User: The target is a DUF177 domain-containing protein from Alphaproteobacteria.

Target sequence: MKNRTPNVEFSRPLQVDRVPKLGSTEKLSADPEELKALARRFRIPTLHALSAEIRATPWRGGGMKLEGHITADLEQVSVISLEAFRETISVPLARYFLPHGAVVDNEQEDDADPIDNGWIDLGEVVAETLALDLDPYPRQPGEAFPGHVEDDGPADKAPSPFAVLAEKKGG

Starting minibinder: MPFFFRRRSRRRIRRILDKLVEKLAELEEFAREWLRRGGDPEARRRARNAYEESKRRLFDWFADILRRLRRRRR

This is the structural model for those sequences.
Amino acid sequence: MKNRTPNVEFSRPLQVDRVPKLGSTEKLSADPEELKALARRFRIPTLHALSAEIRATPWRGGGMKLEGHITADLEQVSVISLEAFRETISVPLARYFLPHGAVVDNEQEDDADPIDNGWIDLGEVVAETLALDLDPYPRQPGEAFPGHVEDDGPADKAPSPFAVLAEKKGG
Amino acid sequence: MPFFFRRRSRRRIRRILDKLVEKLAELEEFAREWLRRGGDPEARRRARNAYEESKRRLFDWFADILRRLRRRRR
């Protein structure tokens, strides 16, 4: 926060020991510089907004449970139309953390992430979660390649179906 | 040592890889649908290009996640 951010686009450190026994609600929001850096990381044209609301609750001796959701307002390029489109997505977040070297005696604890010297970077947790959820084949609902060739039947030496269908009047 | 692995690190890496496999399966199913659609060479070329680019993006995203996980302390 006081230093230049070297490799981290969106950092929101949470000190585990400062979380009350009943838990705390953490609200995160990325600023414009963070949004630009995250868009580059995610390889998307634009990230307009990124926010998260996370309930942090002490869990086991020294651990932390994070539950909540992420909201992102972003642009992607449709693989169908090749045009940018804007969408808002909501991603659930559920993560468990334990101190380094903690003894693990069940499967849930086996999936826990390590706590780094008493800290959890909620911003990086959010960024990782969003990155894993992004759609590898972005498209708007109802989009299809214009392969419907009824208008340019077998008798015509018509242009590519894509060119004809783009006009919408070829009918 | 790295190969003596903390068990939690191995499970998180496996969970990330399982997610990658799941997303690749979705991508392959999408590509199969579009490649099946026809004899129009231009449509098939566009579908192949979209598939290859989406695959590259997916691998880049997961590679970045794995790289950042390895750079965490210890």

Reply: All structures and binding effects here are computed, not measured.

User: What does R74L do to the binder?

Reply: R74L is predicted to leave binding about the same. The terminal arginine only grazes the target's N117, and leucine finds no lasting partner. The starting design stays.

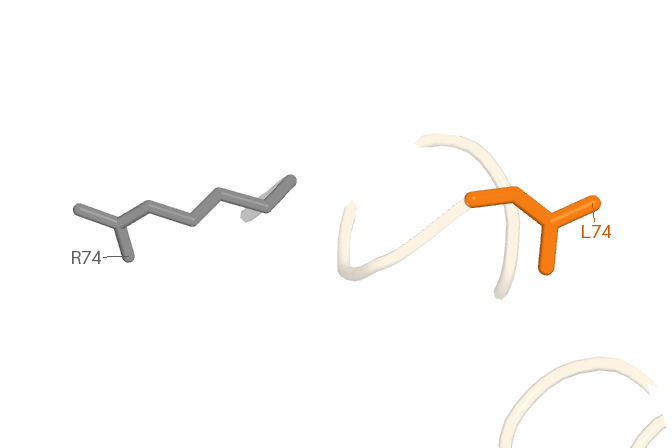
R74L, with the old side chain gray and the new orange; target residues, blue in other close-ups, are too distant to appear. Only one of the repeated predictions is pictured each time, with dashes for its possible hydrogen bonds; some don't hold up in repeat predictions, and the text doesn't count them.

User: What about A43E?

Reply: A43E is predicted to impair binding and is dropped. The alanine, in helix 2, has no stable target contact, and the variant cannot be placed reliably, so the contacts offer no explanation.

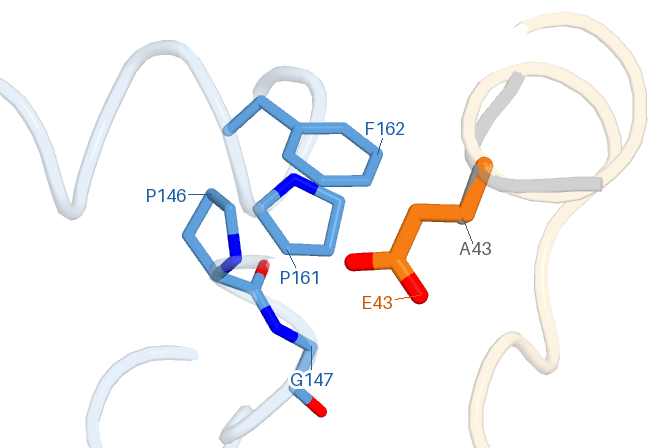
A43E on the earlier pose, near the target's P146, G147, P161 and F162.

User: And F30G?

Reply: F30G is predicted to improve binding, giving the best design so far. The helix 1 phenylalanine rests against the target's V79, Y137 and R139, whereas glycine only brushes the last two. Elsewhere, the binder's R57 gains a hydrogen bond to the target's R43 backbone, and the binder's W61 meets the target's D135. Removing the ring may let the helices settle differently.

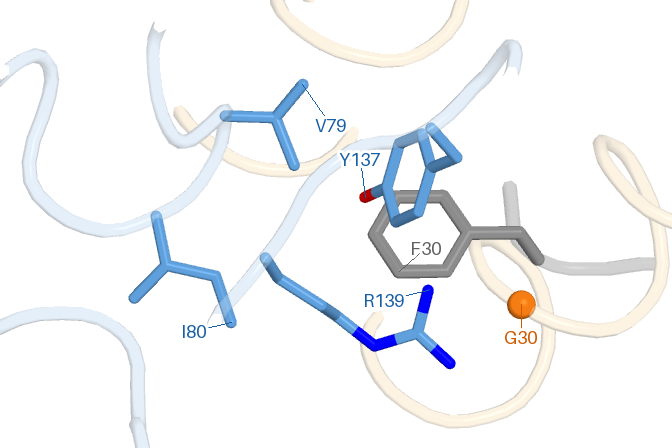
F30G with the target's V79, I80, Y137 and R139.

User: With F30G kept, how do K23E and D60S fare together?

Reply: With K23E and D60S, the design is expected to be a far weaker binder, and neither is kept. K23, in helix 1, hydrogen-bonds to the backbone of the target's D133 and L134, while D60, in helix 2, lies against the target's R43. The variant has no dependable pose. Glutamate may repel D133, but the two effects cannot be separated here.

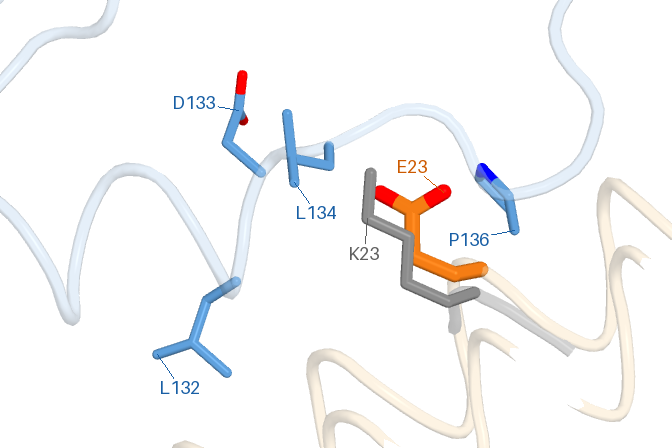
K23E on the earlier pose, with the target's L132, D133, L134 and P136.

User: What happens with R37A?

Reply: R37A is about level by the score and is not adopted. Both side chains, late in helix 1, merely skim the target around H148, which suggests a minor role, although the pose shifts.

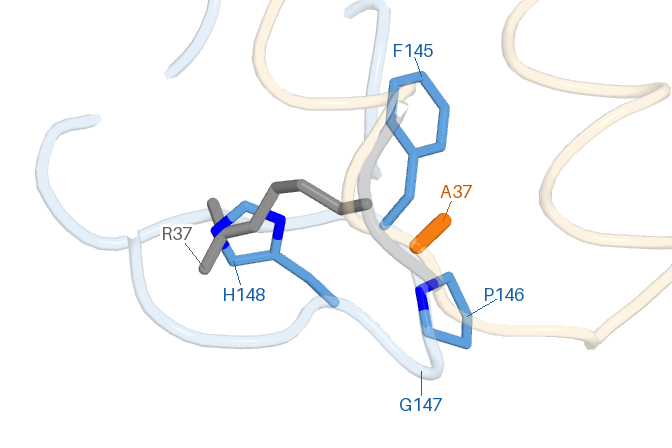
R37A beside the target's F145, P146, G147 and H148.

User: How about D60P?

Reply: D60P is predicted to diminish binding sharply and is discarded. Aspartate touches the target's R43, while the proline design has no convincing placement. Proline lacks the backbone hydrogen that a helix uses for bonding, so it may distort helix 2.

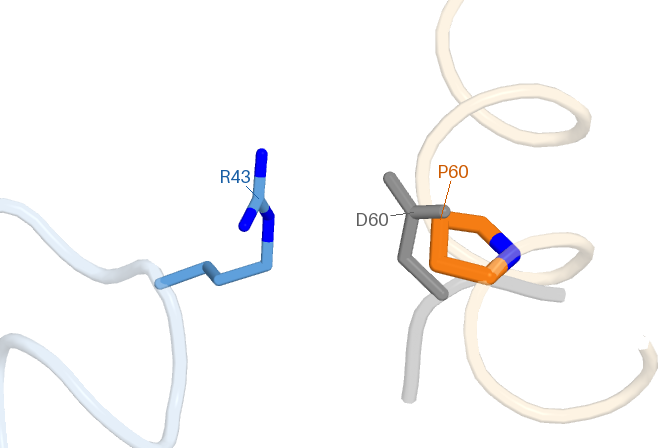
D60P with the target's R43.

User: And W61G combined with R68Q?

Reply: The W61G and R68Q design is inferior by the score, so both helix 2 substitutions are dropped. Tryptophan hydrogen-bonds to the target's F42 backbone and lies along its L134, D135 and P136; glycine just grazes its R43. Glutamine replaces arginine's salt bridge to the target's E9 with hydrogen bonds to its E9 and R41, and the pose moves. Either the lost packing or the lost charge could be responsible.

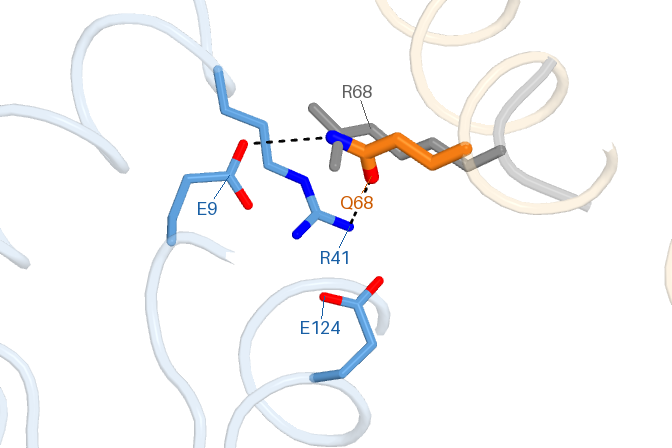
R68Q with the target's E9, R41 and E124.

User: What does L69D do?

Reply: L69D has little predicted effect on binding and is left out. The helix 2 leucine scarcely reaches the target's E128, and aspartate holds no contact, suggesting a peripheral position.

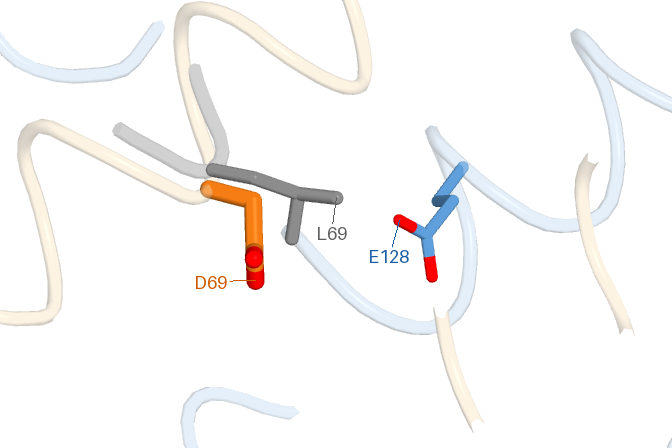
L69D with the target's E128.

User: What about K23F?

Reply: K23F is predicted to impair binding severely, so lysine stays. Besides its backbone hydrogen bonds, lysine nestles against the target's D133 and P136, while the variant finds no reliable pose. Neither phenylalanine nor the earlier glutamate can donate those bonds, so this site probably favors a positively charged donor.

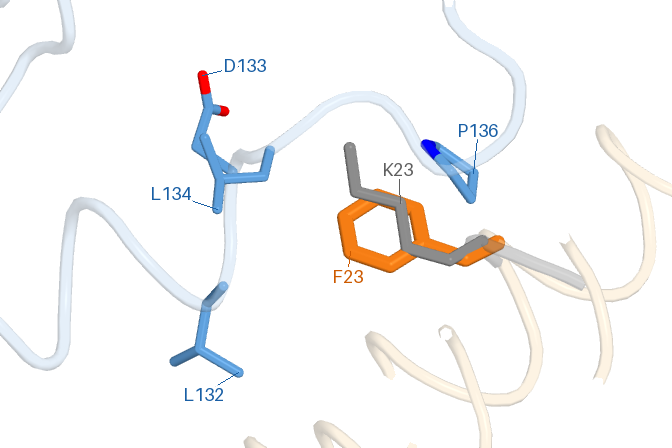
K23F on the earlier pose, with the target's L132, D133, L134 and P136.

User: How does R12N fare?

Reply: R12N is expected to bind about as well as the best design so far and is not kept. In helix 1, arginine's salt bridges to the target's D113 and E128 give way to a hydrogen bond to D113. The pose shifts, and the binder's R15 and K19 pair with the target's E128 and D133, which may compensate.

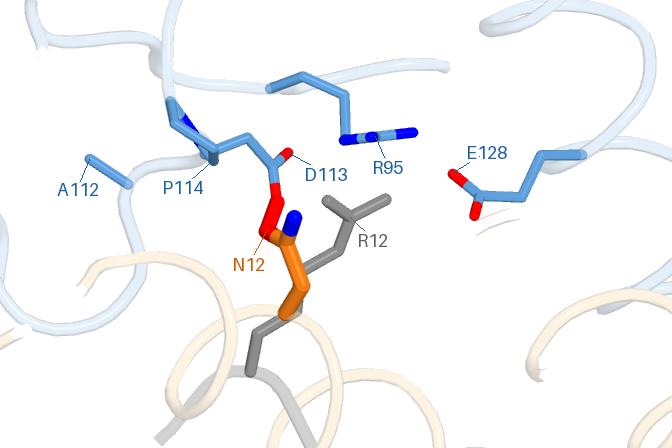
R12N with the target's R95, D113, P114 and E128.

User: And Y51I?

Reply: Y51I is far inferior by the score and is rejected. Tyrosine has no persistent target contact and the variant has no trustworthy pose, so contacts do not explain this. Isoleucine, branched near the backbone, might disturb helix 2 or the binder's own packing.

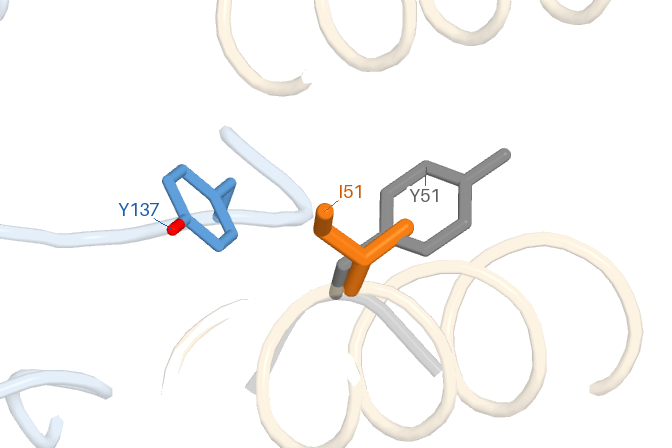
Y51I with the target's Y137.

User: What comes of A47L?

Reply: A47L is predicted to diminish binding, so alanine stays. Both side chains reach from helix 2 to the target's F145, but the pose shifts with leucine, perhaps because its bulk does not fit.

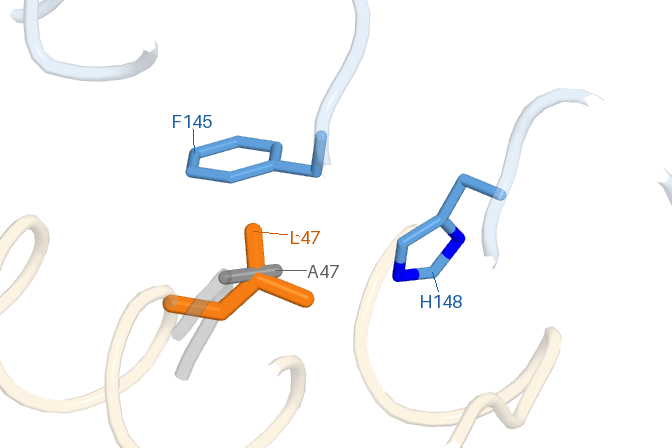
A47L with the target's F145 and H148.

User: How about R68Y?

Reply: The R68Y design is expected to be a much weaker binder and is set aside. Arginine pairs with the target's E9 and leans on its R41 despite their like charges; with tyrosine, the placement is uncertain. Both neutral replacements tried here occur in inferior designs, suggesting that the salt bridge matters.

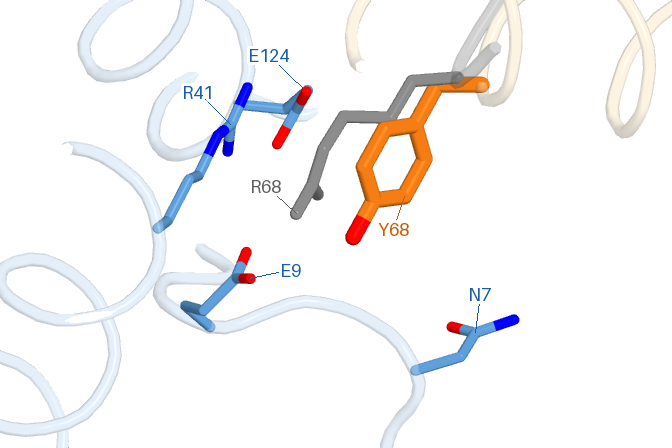
R68Y on the earlier pose, with the target's N7, E9, R41 and E124.

User: What does A50L do?

Reply: A50L is predicted to impair binding greatly and is dropped. This helix 2 alanine lightly touches the target's V79 and F145, and the variant cannot be positioned with confidence. There may be too little room for leucine.

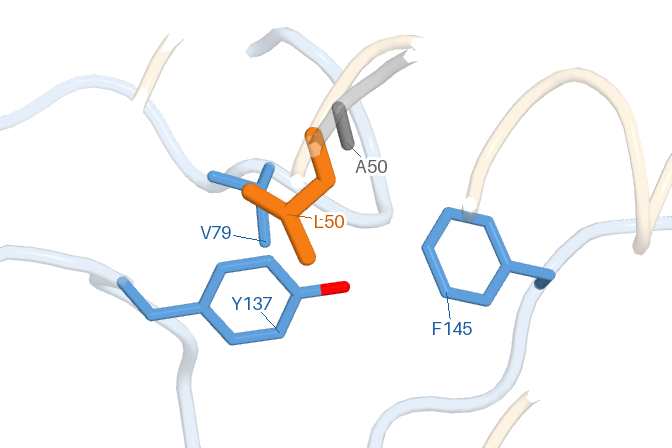
A50L on the earlier pose, with the target's V79, Y137 and F145.

User: And A47F?

Reply: A47F is far inferior by the score and is not retained. Alanine sits against the target's F145, whereas phenylalanine yields no credible pose. The penalty grows from leucine to phenylalanine, which points to crowding.

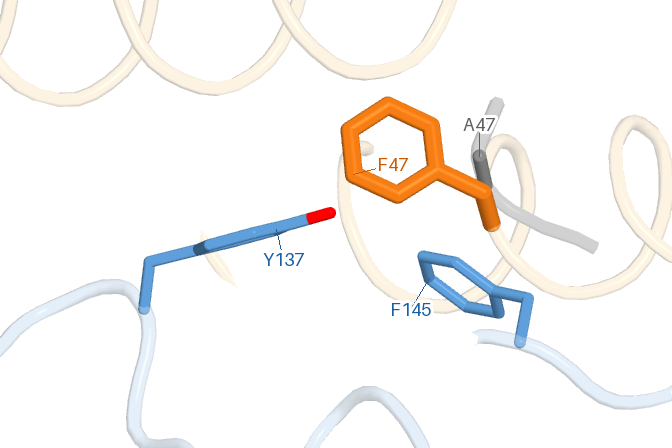
A47F on the earlier pose, with the target's Y137 and F145.

User: What happens with W61R?

Reply: W61R is predicted to boost binding greatly and joins F30G in the best design so far. Arginine trades tryptophan's hydrogen bond to the target's F42 backbone for bonds to the backbone of its A131 and L134, and lies against both. The binder's K23 also gains a salt bridge to the target's D133 while losing its bond to L134. A long, flexible donor plausibly suits these backbone carbonyls, which glycine has no side chain to reach.

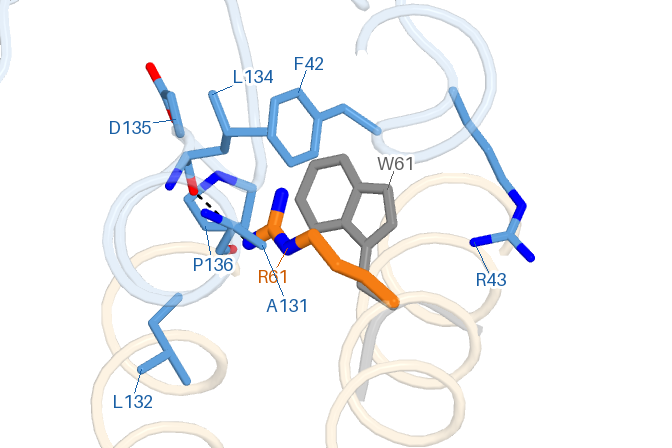
W61R with the target's F42, A131, L134, D135 and P136.

User: On that background, what about W34H with G38A?

Reply: The W34H and G38A design is superior by the score, and both substitutions are kept. In helix 1, tryptophan contacts the target's I80, F145 and P146; histidine keeps I80 and both touches and hydrogen-bonds to the target's Y137. In the binder's loop, glycine grazes the target's G147, while alanine has no regular partner. The new hydrogen bond may help, but neither substitution is tested alone.

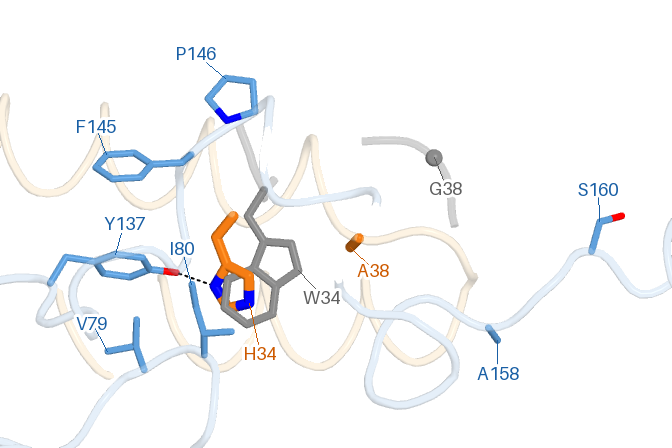
W34H and G38A with the target's V79, I80, Y137, F145 and P146.

User: Which design is best overall?

Reply: The one carrying F30G, W34H, G38A and W61R. It is expected to be a far stronger binder than the start, and its interface is modelled with confidence.

Final sequence: MPFFFRRRSRRRIRRILDKLVEKLAELEEGAREHLRRAGDPEARRRARNAYEESKRRLFDRFADILRRLRRRRR

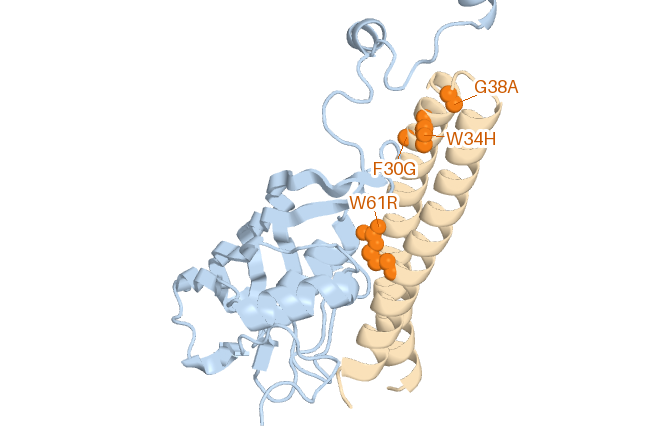
The final complex, with the target pale blue, the binder pale orange and the substituted side chains as orange spheres.

User: What does this target want from a binder?

Reply: The predictions favor long, positively charged hydrogen-bond donors at binder positions 23 and 61, facing the target's A131 to L134 stretch, and arginine at 68, opposite the target's E9. The binder's R11, R12, R15, K19 and R72 pair with other acidic target residues, though position 12 tolerates asparagine.

Nonpolar contacts complete the modelled interface, although no substitution tests them: the binder's I16, F62 and I65 cover the target's L132, and the binder's L27 and L58 meet the target's P136.

Near the target's V79, Y137 and F145, the predictions favor small binder residues, with glycine at 30 and alanine at 47 and 50. Histidine at 34 is favored together with alanine at 38. They argue against bulk at 47 or 50, proline at 60, isoleucine at 51, and giving up the positive charge at 23 or 68.